Side-chain swaps in a nanobody against an Elizabethkingia protein

The target, an ADP ribosyltransferase domain-containing protein from Elizabethkingia: MTGFYSTQEKLMNEALEKLPVYESESLLYRIENLTDVQINEYYKVGKEITNKHFTSSSYDLFSIGEAMRKRKFTVLIRIESKNGKLIEAISTLKDEAEVIFKSNTTFYVDKFTENINPLDPFGSKIKTIIIKEK

The starting nanobody: DVQLVESGGGLVQAGGSLRLSCAASGFTFSKVHMYWGRQAPGKGREWVSFINKDGSYTNYASSVKGRFTISRDNAKNTLYLQMNNLKPEDTALYYCAKSPGQRWLGLGSWGQGTQVTVSS

The two are predicted to dock like this:
């Protein structure tokens, strides 16, 4: 299975390698629509996870709020990046402050908490999982 | 300690302009993304605008697009909001905020705000 899909994965990883690294003290954001059971099974605090797929994120909380209005979600993921790549160099139409991590990136699950809600960044809080790229 | 101090608010007639400033200290301003937010009387808080650390990317709430411009001067550690064609519904307490950092410092780091009042 891995051999059949690895050519396109390899080409994308090679393209990402050429992009600038996201370098900021600010965390990255993504949303996911997961049940509490799925969260507890996949995002176990103190454990590592490896995402076989490319992971997309944004450094613009407003863009996350727009995504939340368009999609179902239950949890906000905040990512401490090391090698996340600024996609703007290959984005043809819109700069959405997107940062992409290569396939098979490993993250440490640091914390489960309530934190800033992108739809109401000055008020309410939302379930939040903090992960750190390894 | 993180400090954010807003200024430039005031009373202005509809159609007028104001320029808000936010003086930042206690962190490396040039490494941090910044927001403007506002709170109207009797209403919840809403974000207004976003700018990334080097100013190459900005974003705006739909209600202010085309009228407001966010900018920053990293040499002066200052964030700006140029507000043009002001409307009575823009009346609010405006504050700046830094994006949360990787070390959890700065969560809830908001300024005290500056009042903008737009008369009809």
């Amino acid at each position: 299975m891995t051999g059949f899909y690895s050519t396109q994965e390899k080409l994308m990883n090679e393209a990402l390698e050429k992009l600038p690294v996201y370098e900021s003290e600010s965390l990255l954001y993504r949303i996911e629509n997961l049940t509490d059971v799925q969260i507890n099974e996949y995002y176990k605090v103190g454990k590592e996870i490896t995402n076989k797929h490319f992971t997309s994120s944004s450094y613009d909380l407003f863009s996350i709020g727009e995504a939340m209005r368009k999609r179902k979600f239950t949890v906000l993921i905040r990512i401490e990046s090391k090698n996340g790549k600024l996609i703007e160099a290959i984005s043809t139409l819109k700069d959405e402050a997107e940062v992409i991590f290569k396939s098979n990136t490993t993250f440490y699950v640091d914390k489960f908490t309530e934190n800033i809600n992108p739809l109401d960044p000055f008020g309410s809080k939302i379930k939040t999982i903090i992960i750190k790229e390894k | 300690d993180v400090q954010l101090v807003e200024s430039g608010g005031g009373l202005v007639q509809a159609g007028g302009s104001l320029r808000l400033s936010c003086a930042a200290s206690g962190f490396t301003f040039s490494k941090v993304h910044m927001y403007w937010g506002r709170q109207a009387p009797g209403k919840g808080r809403e974000w207004v605008s976003f700018i990334n650390k080097d100013g190459s990317y900005t974003n705006y709430a739909s209600s202010v697009k085309g009228r407001f411009t966010i900018s920053r001067d990293n040499a002066k550690n200052t964030l700006y909001l140029q507000m043009n064609n002001l409307k009575p519904e823009d009346t609010a307490l405006y504050y700046c905020a830094k994006s949360p950092g990787q070390r959890w410092l700065g969560l809830g780091s908001w300024g005290q705000g500056t009042q903008v009042t737009v008369s009809s």

The site combines polar and oily surfaces. The nanobody's first two binding loops, CDR1 and CDR2, meet a polar target loop running from Tyr22 to Ser26 and a patch formed by the target's Tyr59, Asp60, Leu61 and Phe62. CDR3 lies near target Arg78, while the framework rests against target Pro121 and Phe122. Numbering is sequential along each chain and follows no antibody scheme.

All structures and effects on binding here are computer predictions, with nothing measured. Each trial alters the working design, meaning the best variant so far.

Trial 1. L107T replaces a CDR3 leucine that only grazes target Ile116. The variant performs about the same in silico, so leucine stays. Threonine finds no lasting partner, suggesting that this side chain contributes little to the interface.

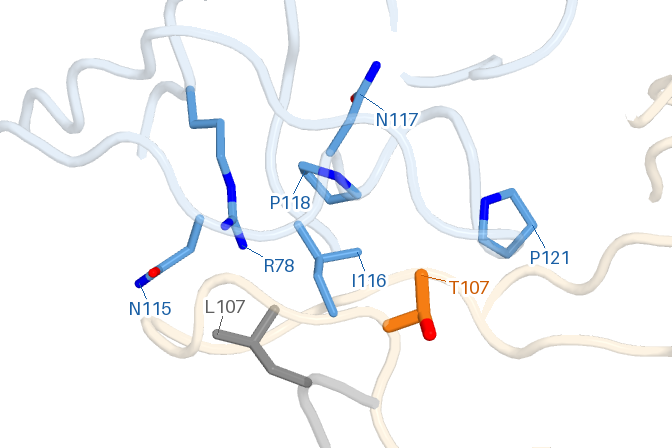
L107T near target Ile116 and Pro118, with the old side chain in gray, the new one in orange and target residues in blue. Only one of the repeated predictions is pictured each time, with dashes for its possible hydrogen bonds; a bond that most other predictions lack is treated as absent in the text.

Trial 2. S99D puts an acid in place of a CDR3 serine that brushes target Ser26 and Tyr29. It outperforms the start by a wide margin in silico and becomes the working design. The aspartate hydrogen-bonds to target Ser26, and binder Ala61 gains contact with target Phe62, although binder Lys31 lets go of target Glu25. A carboxylate probably suits this polar spot because it reaches farther than serine and readily accepts hydrogen bonds.

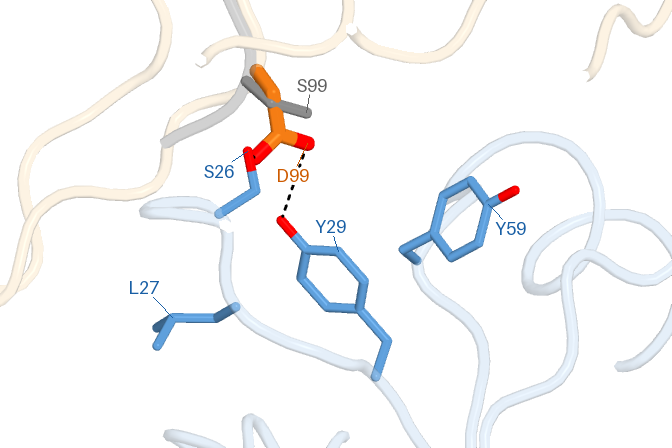
S99D beside target Ser26, Leu27, Tyr29 and Tyr59.

Trial 3. P100Y exchanges a CDR3 proline, now resting on target Leu61, for tyrosine. In silico, the swap outperforms the working design and is kept. The nanobody shifts, and the new ring lies against target Phe62 and Pro118. That nonpolar contact may outweigh the losses elsewhere, as binder Tyr35 leaves target Leu61. Binder Lys31 also recovers its hold on target Glu25.

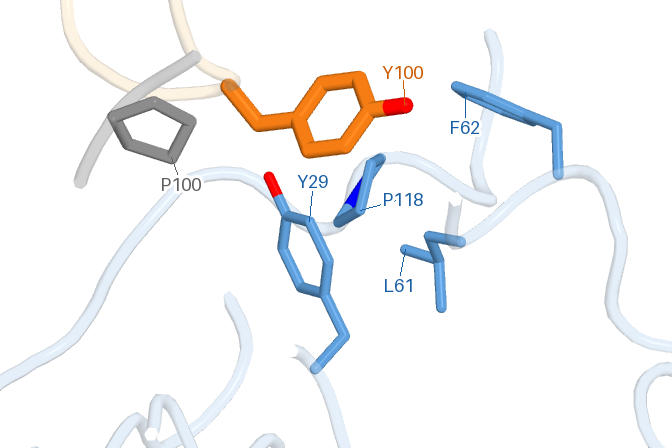
P100Y near target Leu61, Phe62 and Pro118, with the old binder laid onto the new pose.

Trial 4. H33F+K53N alters CDR1 and CDR2. Binder His33 hydrogen-bonds to target Tyr22 and sits against Ser26 and Tyr59, while binder Lys53 lies along target Glu23 and Ser24, bonding to the former's backbone. The pair underperforms heavily in silico and is dropped. In the shifted pose, phenylalanine touches target Tyr22 but cannot hydrogen-bond to it, and the short asparagine makes no consistent contact. Either loss could be responsible.

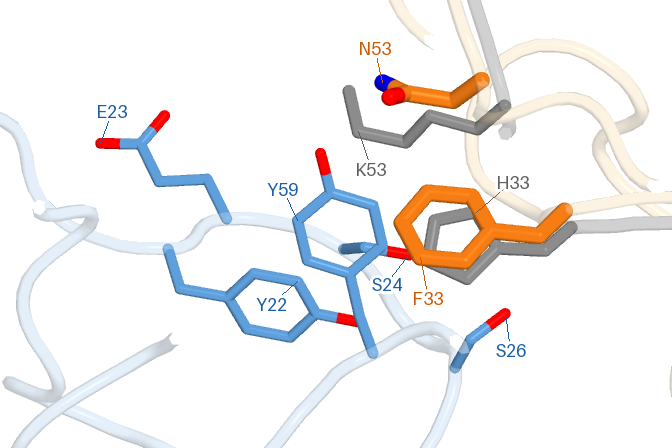
H33F+K53N with target Tyr22, Glu23, Ser24, Ser26 and Tyr59.

Trial 5. K31R+Y100R replaces a CDR1 lysine, whose backbone bonds to target Ser24 and Glu25, and the tyrosine lying on target Phe62 and Pro118. This variant underperforms in silico, leaving the working design unchanged. As the pose moves, binder Arg31 keeps only the bond to target Ser24, and binder Arg100 has no stable partner. A salt bridge that the working design makes between binder Asp99 and target Arg78 also disappears, so the cost may be spread over several positions.

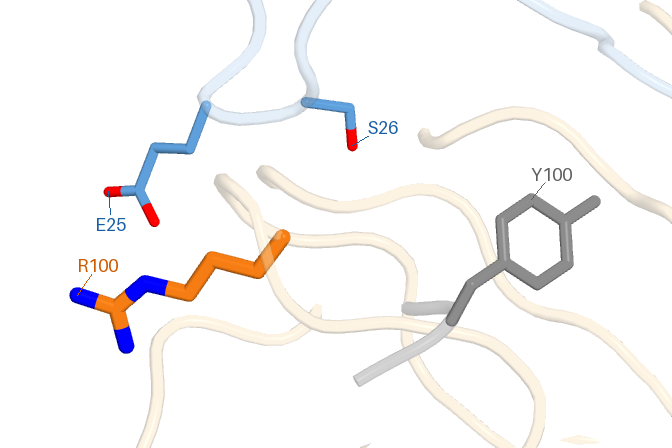
Y100R near target Glu25 and Ser26, with the old binder laid onto the new pose.

Trial 6. K53M+Y100I removes the lysine along target Glu23 and Ser24, together with the tyrosine on target Phe62 and Pro118. The combination outperforms the working design in silico, and both swaps carry forward. Methionine preserves the lysine's packing without its hydrogen bond, while isoleucine merely skims target Glu25. These contacts do not explain the gain, and neither swap can be credited alone.

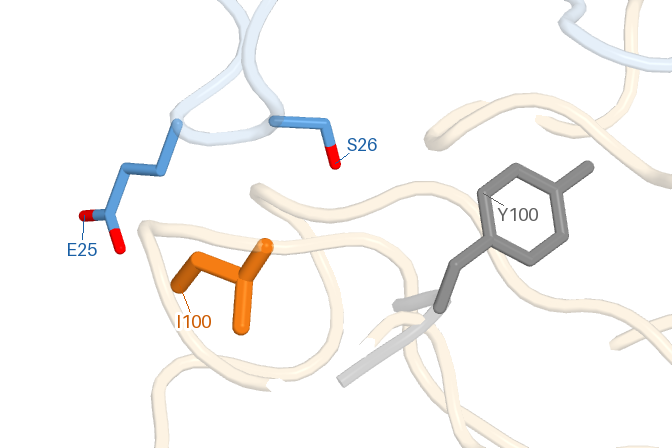
Y100I near target Glu25 and Ser26, with the old binder laid onto the new pose.

Trial 7. Y57R+I100P changes a CDR2 tyrosine that touches target Tyr59 and Ala97 and hydrogen-bonds to Asp60, plus the isoleucine near target Glu25. Together the swaps outperform in silico and enter the working design. Arginine still touches target Tyr59 and Ala97, but forms a salt bridge with Asp60 and a hydrogen bond to Ser63. Proline settles back on target Leu61, and binder Tyr35 regains its bond to that residue's backbone. Both charge pairing and renewed packing plausibly help.

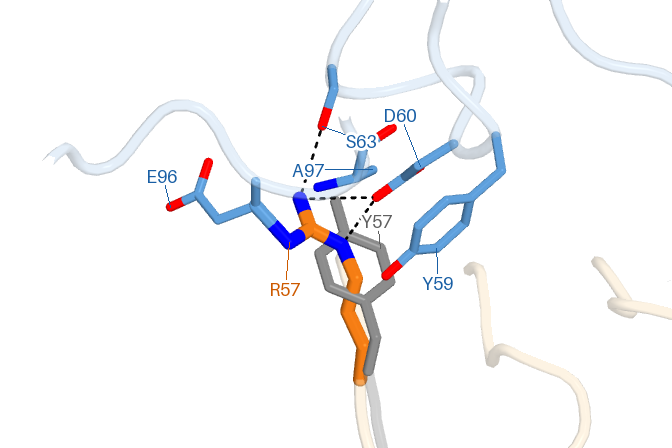
Y57R among target Tyr59, Asp60, Ser63 and Ala97.

Trial 8. H33F+R57G replaces the histidine bonded to target Tyr22 and the arginine paired with target Asp60. The result underperforms by a large margin in silico and is set aside. Phenylalanine again sits against target Tyr22 without the hydrogen bond, and glycine has no side chain to take over the arginine's contacts. Losing two polar anchors at once is the likely cause.

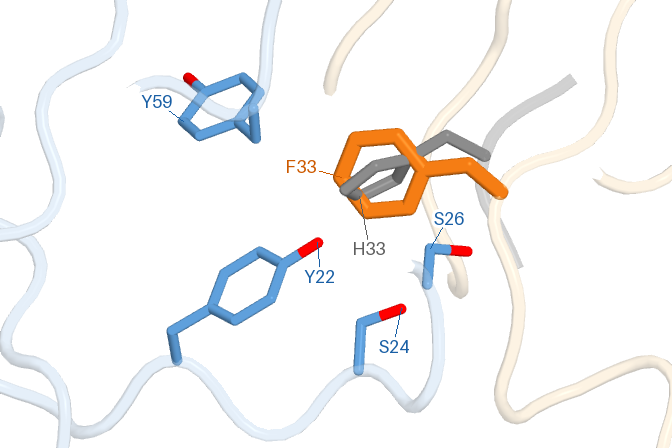
H33F beside target Tyr22, Ser24, Ser26 and Tyr59.

Trial 9. H33R changes only the histidine that lies among target Tyr22, Ser26 and Tyr59. In silico it underperforms severely, and histidine stays. The nanobody cannot be placed reliably, so there are no new contacts to interpret. A long, charged side chain may simply not fit where the compact ring does.

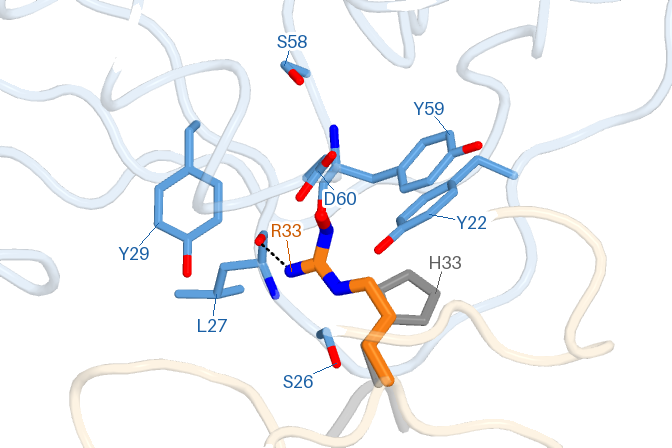
H33R with target Tyr22, Ser26, Tyr29 and Tyr59.

Trial 10. F50V+K98Q shrinks a CDR2 phenylalanine covering target Tyr59, Asp60 and Phe62, and replaces a CDR3 lysine with no regular target partner. The variant underperforms in silico and is not kept. Valine no longer reaches target Tyr59, and binder Asn59 loses its hydrogen bond to target Asp60. Reduced coverage is a reasonable explanation, though K98Q could act indirectly through the shape of CDR3.

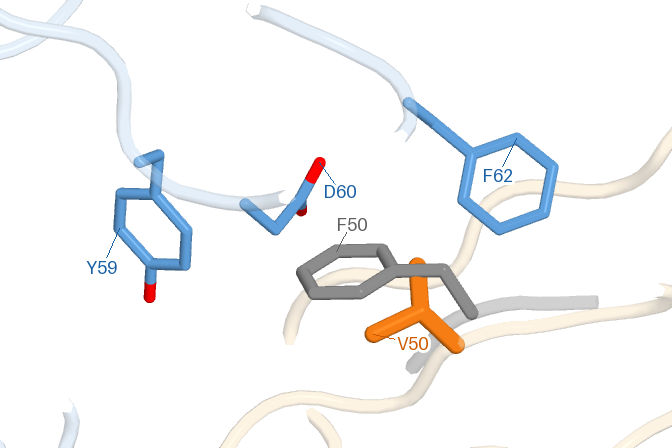
F50V against target Tyr59, Asp60 and Phe62.

Trial 11. M53L+P100N swaps out the methionine on target Glu23 and Ser24 and the proline on target Leu61. This pair underperforms in silico, so neither is retained. Leucine reaches only target Ser24, while asparagine leaves Leu61 for glancing contact with the target's Glu25 to Leu27 stretch. The backbone of binder Gly101 also loses a hydrogen bond to target Asn115. Thinner packing at either position could account for the decline.

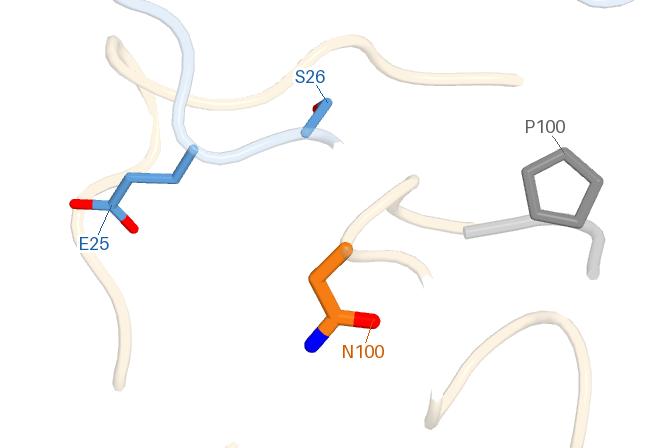
P100N near target Glu25 and Ser26, with the old binder laid onto the new pose.

Trial 12. H33Q+R57Y replaces the histidine bonded to target Tyr22 and the arginine engaging target Asp60 and Ser63. It underperforms the working design in silico and is discarded. Glutamine preserves the histidine's contacts and adds a bond to the backbone of target Tyr59. Tyrosine hydrogen-bonds to target Asp60 and the Asp95 backbone, but cannot form a salt bridge. The missing charge pair is a plausible cause, although glutamine may carry its own cost.

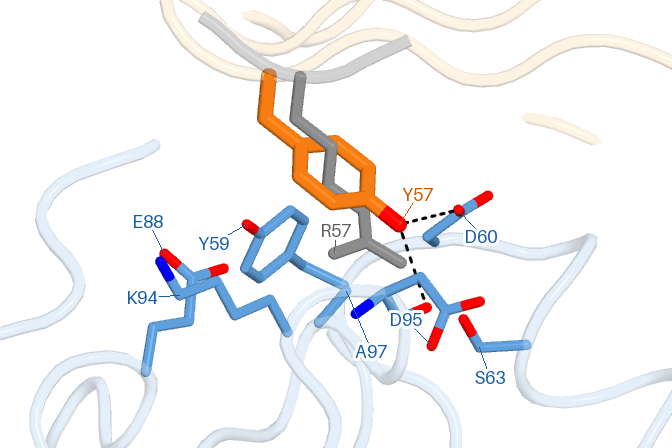
R57Y among target Tyr59, Asp60, Ser63, Asp95 and Ala97.

Trial 13. T28S trims a methyl group from a CDR1 threonine in faint contact with target Glu25. The two designs come out roughly level in silico, and threonine remains. Serine makes the same light touch, as might be expected at the rim of an interface. New contacts elsewhere, including binder Trp104 on target Lys111 and Ile130, bring no clear benefit.

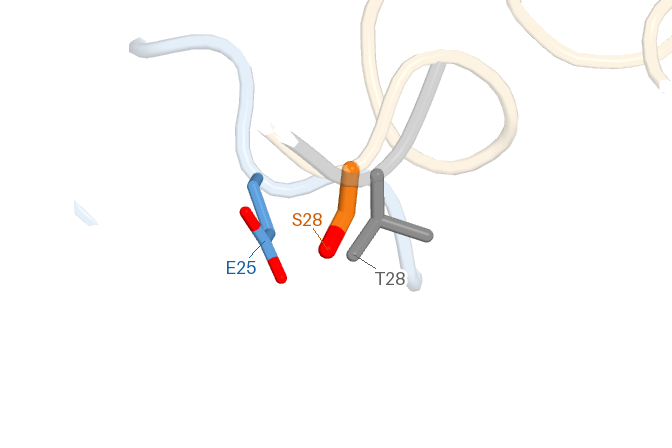
T28S beside target Glu25.

Trial 14. P100M puts a flexible chain in place of the proline on target Leu61. Methionine underperforms in silico, so proline is retained. The new side chain finds no settled contact, and the bond from binder Gly101 to target Asn115 is lost, although binder Asp99 gains bonds to target Ser26 and Tyr29. Hydrophobic character alone seems insufficient to replace proline in this design.

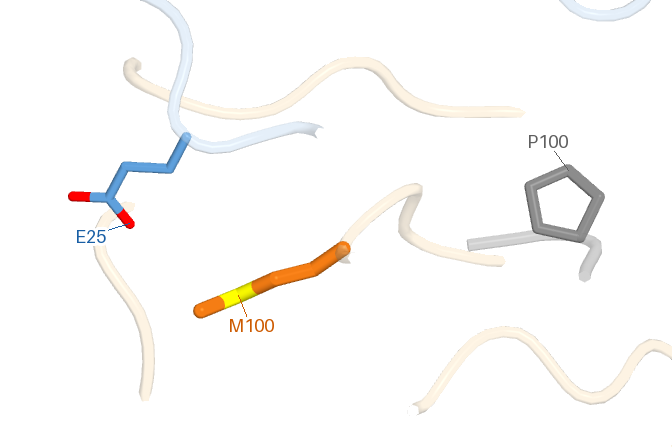
P100M near target Glu25, with the old binder laid onto the new pose.

Trial 15. R57L+D99W substitutes hydrophobic residues for the arginine paired with target Asp60 and the aspartate paired with target Arg78. The variant greatly underperforms in silico and is dropped. No dependable pose emerges. Neither replacement can make a salt bridge, and the bulky tryptophan may also crowd the site, but their effects cannot be separated.

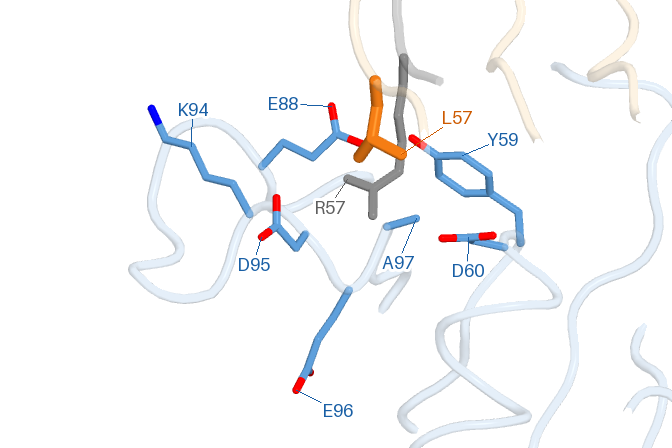
R57L with target Tyr59, Asp60, Asp95 and Ala97.

The best design overall is the one from trial 7, which far outperforms the start in silico and has a confidently predicted interface. It differs from the start by K53M+Y57R+S99D, since position 100 has returned to proline.

Its sequence: DVQLVESGGGLVQAGGSLRLSCAASGFTFSKVHMYWGRQAPGKGREWVSFINMDGSRTNYASSVKGRFTISRDNAKNTLYLQMNNLKPEDTALYYCAKDPGQRWLGLGSWGQGTQVTVSS

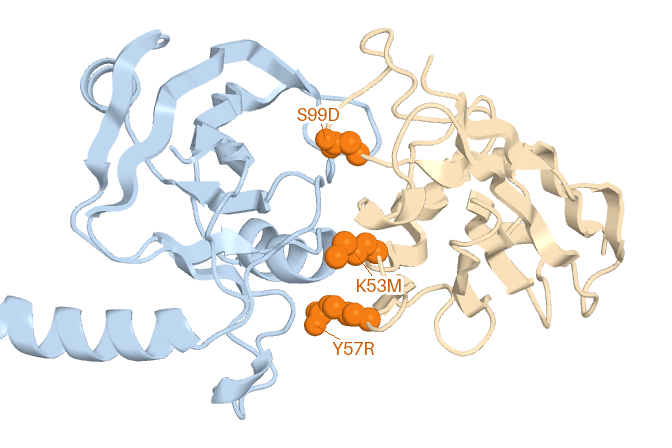
The whole final complex, with the target in pale blue, the binder in pale orange and the side chains changed by K53M+Y57R+S99D as orange spheres.

Against this target, the predictions favor well-placed charges and hydrogen bonds alongside aromatic packing. Aspartate at binder position 99 has the clearest support, giving a large computed gain on its own and pairing with target Arg78 in the final model. Arginine at binder position 57 complements target Asp60, though its evidence comes entirely from paired swaps. At binder position 33, the preference is for a compact histidine that can hydrogen-bond to target Tyr22.

Around those anchors, binder Tyr35, Trp47 and Phe50 cover the target's Tyr59 to Phe62 patch in the model, although the first two are never varied. Binder Met53 lays an unbranched chain along target Glu23 and Ser24. Binder position 100 has more than one workable answer: proline rests on target Leu61 in the final design, while tyrosine outperforms it in silico in an earlier background.

The predictions argue against arginine at binder position 33 and methionine at 100. With the caution due to paired swaps, they also disfavor phenylalanine at 33, shorter side chains at 50 and 53, and giving up the charges at 57 and 99.